Substitutions in a nanobody against an Aspergillus SLT domain protein

The target is a transglycosylase SLT domain-containing protein from Aspergillus.

Target sequence: MKLSHTAILLFTIFQSSLAIPEKRADDPATIAAIKVMAHRMVKNGESYNCLAAIIDRQSGWDYEAKNPSSGAYGLFQAYPPDRMASAGGDWKTNPETQLEWGLDYIRSRHRTACAAWKTLKETGSW

Starting nanobody, numbered sequentially along the chain: QVQLVESGGGLVQAGGTLKLSCAASGSISDFFRMAWYRQAPGKQRELVASIQDDGETNYADSVKGRFTISKDNAENTLYLRMNSLKPEDTAVYYCKAATSVDDLPGYYWGQGTQVTVSS

Predicted structure:
Amino acid sequence: MKLSHTAILLFTIFQSSLAIPEKRADDPATIAAIKVMAHRMVKNGESYNCLAAIIDRQSGWDYEAKNPSSGAYGLFQAYPPDRMASAGGDWKTNPETQLEWGLDYIRSRHRTACAAWKTLKETGSW
Amino acid sequence: QVQLVESGGGLVQAGGTLKLSCAASGSISDFFRMAWYRQAPGKQRELVASIQDDGETNYADSVKGRFTISKDNAENTLYLRMNSLKPEDTAVYYCKAATSVDDLPGYYWGQGTQVTVSS
């Protein structure tokens, strides 16, 4: 009885204190990792800052962010969300796939991240 | 403009080995990432393996230990060596490259090569 009580408690506490922070899309360590990933893809500092502003406004860097009304999803609030499948089938759970999709979208529609950011700032859409 | 041409697909017995090649052509100055994807009938295209310009590799869990991605900078060619092939590896295999065109990366796909693994 004492051993099983102590073992359960120690296991729970031990697992909590040794666990990597819970892997949630909105957790600061996950967001920091996505920012590093995005900067690796967009090395120019000004371009990265514009891209970062878009992502922050669209989702707050939450790659599982979902608009409950429209179903817009992920880092860029893609709509319909399954269009991200063009960058890979794992788009629901892989922020790298979402980044690749969003960068391709920006390049094709606006040519530069800063042009896309300007449009979003001025009009509310992009 | 980047153009990618896959080759080396075909029919192979389960347990066999196959090596895919992806030749890059056109005015290619730099790739920061290349990858192999595959698409089985009725499924979405999935990442198989990737290699970055610093040599760091990544693999889907389903192929770890069996597949090896590599590239030859002198030949401007990406490879996928597939060992211990299984029927579930049957798919069209696509090469993908990411290059800098302006401030943002350009993403390019090959036309694909069929791999069929018979039991």

Every structure here was computed, and every change in binding is an estimate, not a measurement.

The first mutant carried K96Y in the nanobody's CDR3, where the lysine formed a salt bridge with E100 on a target helix. The substitution made for a much worse predicted binder, with no reliable placement on the target. Tyrosine has no positive charge to offer the glutamate, which probably explains the loss.

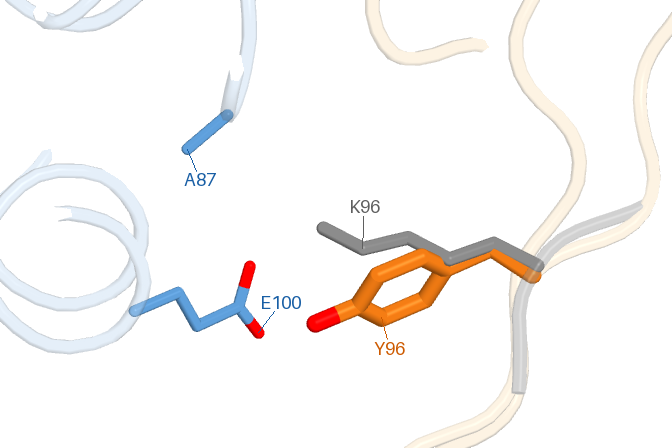
K96Y beside target A87 and E100, with the old side chain in gray, the new one in orange and target residues in blue. Here and below, any dashes link polar atoms that lie close in one sampled model; the text follows the consensus of the predictions, so the two can differ.

Y107R replaced a CDR3 tyrosine that lay against the same target glutamate. Compared with the parent sequence, it likely lost heavily on binding, and its position was uncertain. Arginine could in principle pair with E100, so the result suggests that the flat ring mattered more here than an added charge.

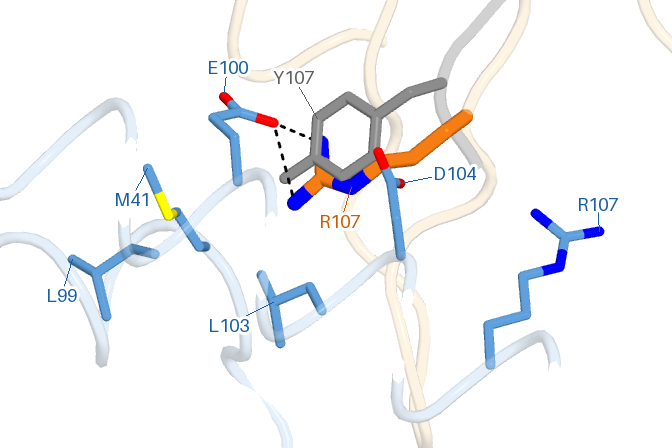
Y107R near target E100, L103 and D104.

The next mutant combined L104G with Y107N, removing a CDR3 leucine that touched target R107 along with the ring beside target E100. Its complex was likely far looser than the parent's and could not be modelled with confidence. Either substitution, or both, could have been responsible.

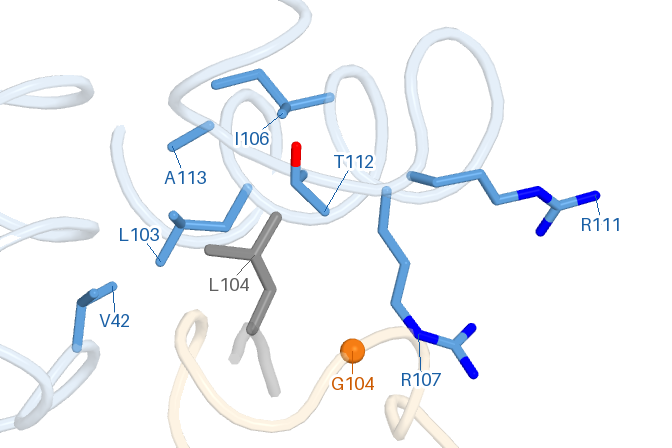
L104G overlaid on the parent's pose, near target V42, I106 and R107.

L104Y, on its own, exchanged the leucine against target R107 for a larger aromatic residue. This gave a much poorer predicted binder with no dependable pose. There may have been too little room for a rigid ring beside that helix.

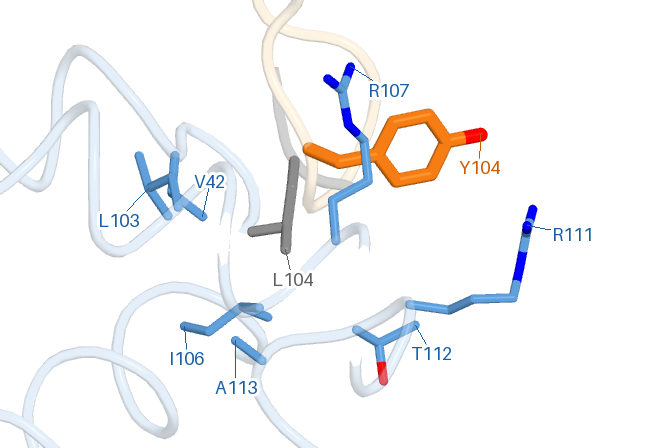
L104Y near target I106, R107 and T112.

Q52E changed a CDR2 glutamine resting on target R40, and came with Y107R at the contact with target E100. The pair likely fell far behind the parent sequence, and no clear binding mode emerged. Y107R had already done similar damage alone, so little could be learned about Q52E.

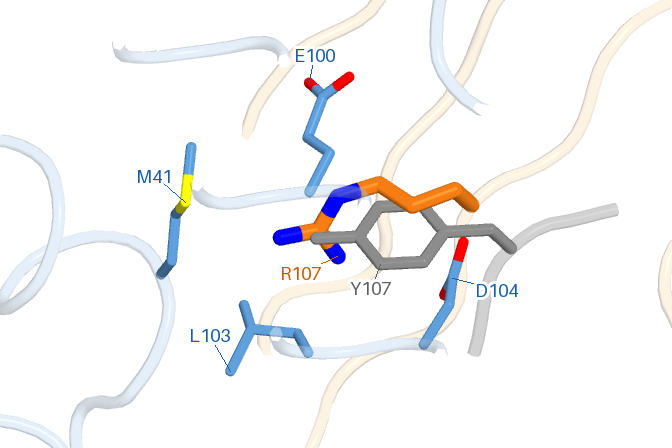
Y107R in the double mutant, near target M41, E100 and D104.

L104Y and Y107N together altered the nanobody's contacts with target R107 and E100. The complex was likely looser than the parent's, and its geometry stayed unresolved. The drop was smaller than with L104Y alone, for reasons the contacts did not reveal.

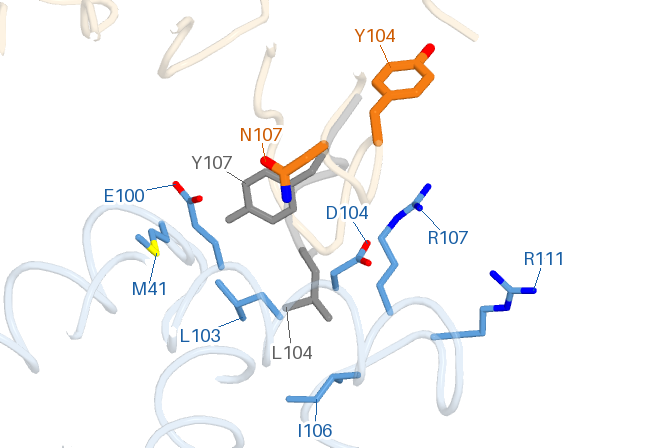
L104Y and Y107N overlaid on the parent's pose, near target E100, L103 and R107.

In CDR2, D53S replaced an aspartate that formed a salt bridge with K43 in a target loop. The result was a worse predicted binder that could not be placed reliably. Serine can make hydrogen bonds but is neutral, so the missing attraction to the lysine was a plausible cause.

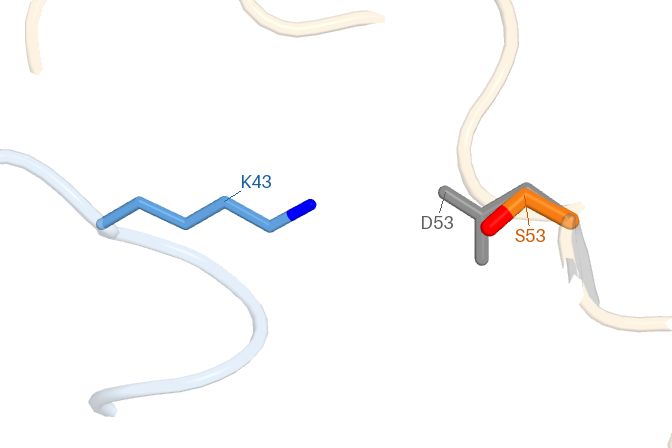
D53S overlaid on the parent's pose, beside target K43.

Y107E put an acid in place of the ring lying on target E100. It likely lost by a wide margin to the parent sequence, again without a trustworthy pose. Charge repulsion may have contributed, but arginine had also fared badly, making the missing ring the simpler explanation.

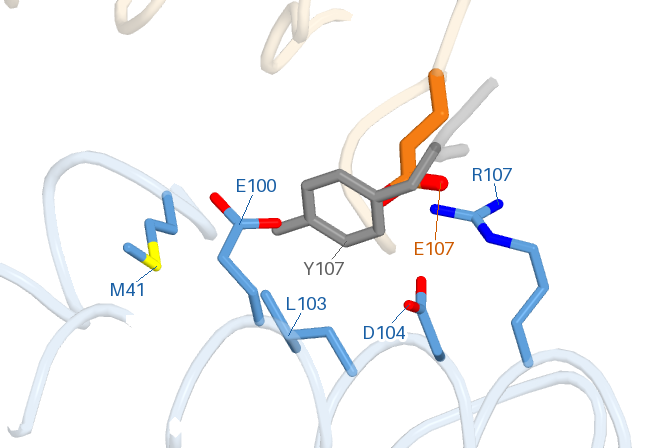
Y107E near target E100, D104 and R107.

D53E and D103E lengthened two aspartates, one paired with target K43 and the other, in CDR3, touching and hydrogen bonding to target S47. The complex was likely weaker than the parent's, with an uncertain arrangement. Both charges were preserved, so side-chain length may have mattered at one site or both.

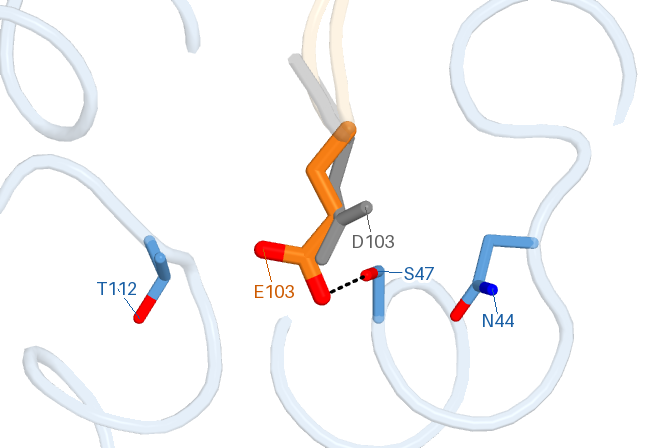
D103E near target N44, S47 and T112.

D30S changed a CDR1 residue with no consistent target contact, while Y107T replaced the tyrosine on target E100. Together they made a poorer predicted binder whose placement was unclear. Losing the ring was the likelier cause, although neither substitution was tried alone.

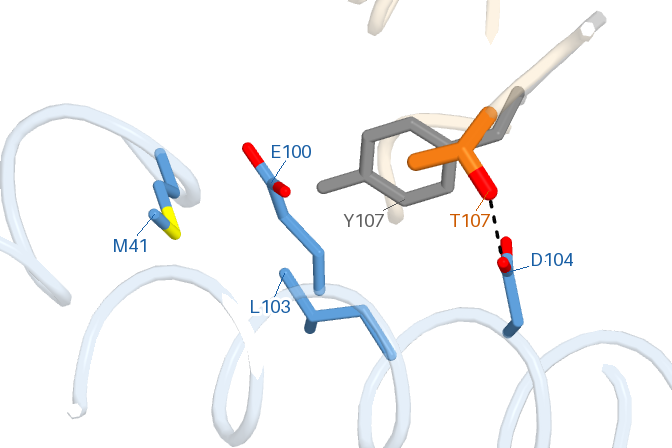
Y107T near target M41, E100 and L103.

A98V and D103W enlarged two CDR3 residues, an alanine with no steady target contact and the aspartate bonded to target S47. This mutant likely won by a wide margin and became the parent sequence. V98 now rested against target E100, while W103 only grazed target S47. Framework Y37 gained contact with target G88 and D90, hydrogen bonding to the latter, and the salt bridges from nanobody D53 to target K43 and nanobody E56 to target R40 disappeared. Valine may have filled a gap and helped the nanobody settle differently, but the credit could not be divided between the substitutions.

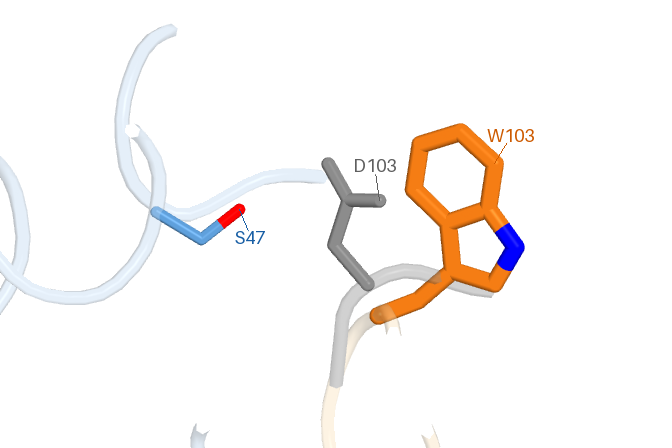
D103W beside target S47.

L104G was then made in this new background, where the leucine touched target V42, I106, R107, T112 and A113. The complex was likely tighter than the parent's, and the substitution was carried forward. Glycine merely brushed target R107, but nanobody V101 gained a backbone hydrogen bond with target M41 and contact with V42, and framework Q44 reached target A85. Lost were the hydrogen bond from nanobody Y37 to target T97 and the polar links from nanobody Q52 and D54 to target R40. A small, flexible residue perhaps let CDR3 sit closer elsewhere. The earlier L104G mutant had a different background and also lacked Y107.

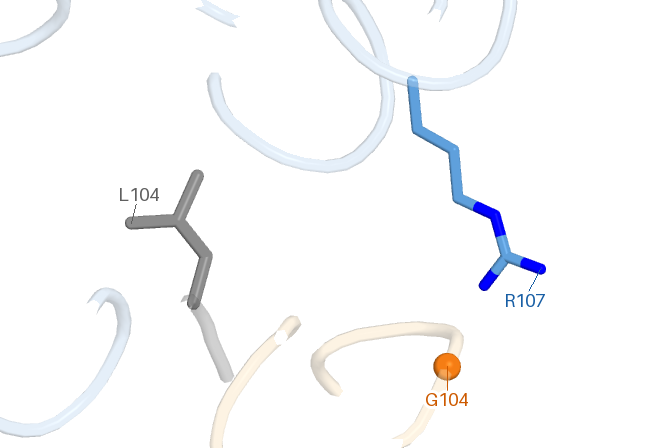
L104G beside target R107, with the previous nanobody overlaid on the new pose.

G104P replaced that glycine at the edge of target R107, and Y107F removed the hydroxyl from the tyrosine now touching target A87 and E100. The combination made a much worse predicted binder with no convincing pose. Proline may have forced an unsuitable bend in the loop, or the hydroxyl may have mattered, and this mutant could not distinguish the two.

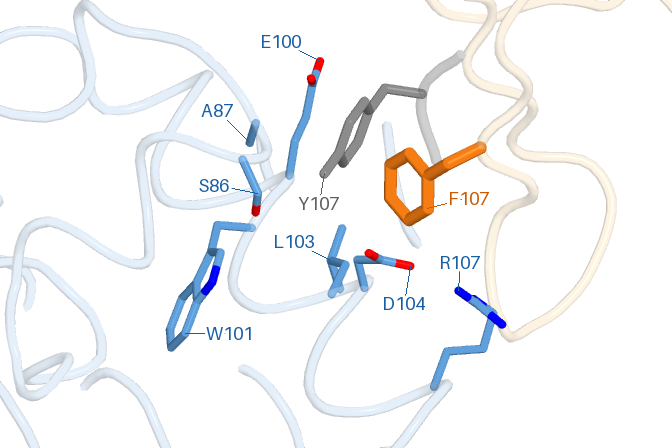
Y107F near target A87, E100 and W101.

W103D restored the original aspartate in place of a tryptophan that by now had no steady target contact. It likely lost to the parent sequence, so the tryptophan stayed. The aspartate touched target T112, but nanobody D102 lost its hydrogen bond to the backbone of target K43, and nanobody P105 came away from target R107. Tryptophan therefore seemed to help indirectly, perhaps by shaping CDR3.

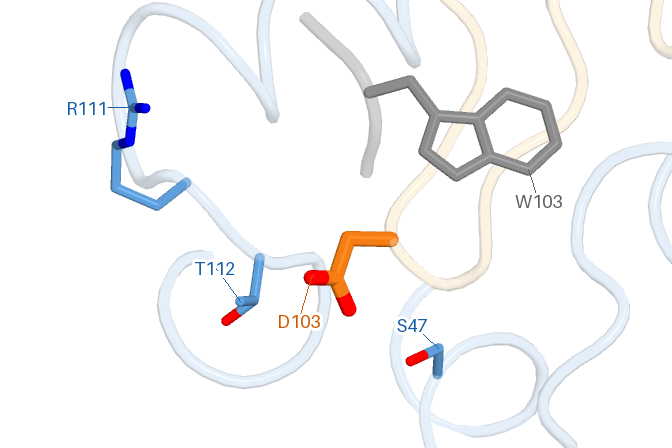
W103D near target S47, R111 and T112, with the parent overlaid on the mutant's pose.

F32W enlarged a CDR1 ring lying on target R40 and M41, while Y107E replaced the tyrosine on target A87 and E100. The complex was likely far looser than the parent's and had no well-defined geometry. Given the earlier result for Y107E alone, the tryptophan could not be judged.

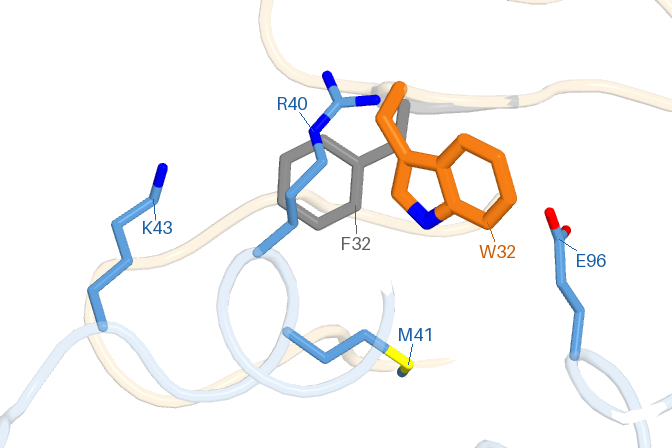
F32W overlaid on the parent's pose, near target R40, M41 and K43.

K96N shortened and neutralized the lysine that paired with target E100 and now also hydrogen bonded to the backbone of target A87. This made a far poorer predicted binder, with no reliable placement. As with tyrosine, the likely problem was the loss of a long, positively charged side chain.

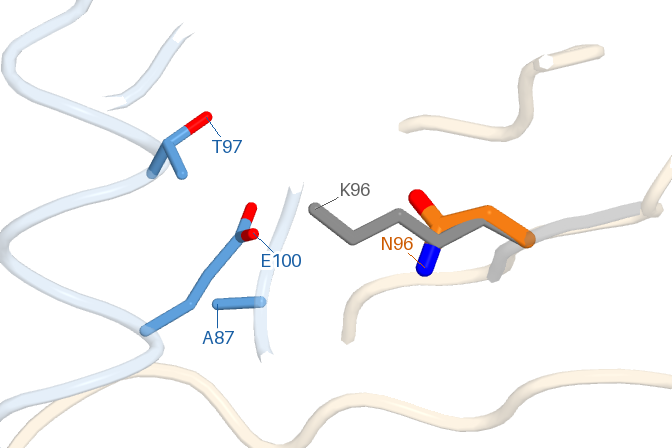
K96N overlaid on the parent's pose, near target A87, T97 and E100.

The best design overall carried A98V, D103W and L104G. It was predicted to bind far better than the starting nanobody, and its interface was modelled with confidence.

Final sequence: QVQLVESGGGLVQAGGTLKLSCAASGSISDFFRMAWYRQAPGKQRELVASIQDDGETNYADSVKGRFTISKDNAENTLYLRMNSLKPEDTAVYYCKAVTSVDWGPGYYWGQGTQVTVSS

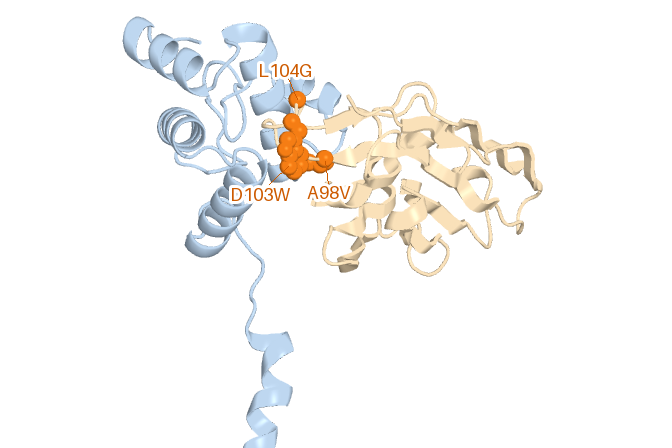
The final complex, with the target in pale blue, the nanobody in pale orange and the changed side chains as orange spheres.

The predictions favor a binder that surrounds target E100 with both charge and packing: lysine at nanobody position 96, tyrosine at 107 and probably valine at 98, with nanobody R33 bridging to target E96 and E100. Around target R40 to K43, they favor an aspartate at 53, which ended up paired with R40. The modelled interface there also relies on the ring of nanobody F32 and on hydrogen bonds from V101 and D102 to the target backbone. Framework Y37, Q44, R45, L47 and W109 cover the target from A85 to W91, though none was varied.

Within CDR3, the predictions prefer tryptophan at 103 and glycine at 104 alongside V98, apparently for their effect on the loop more than for their own contacts. They argue against removing the charge at 96 or 53, putting a charged residue at 107, or placing a bulky ring at 104.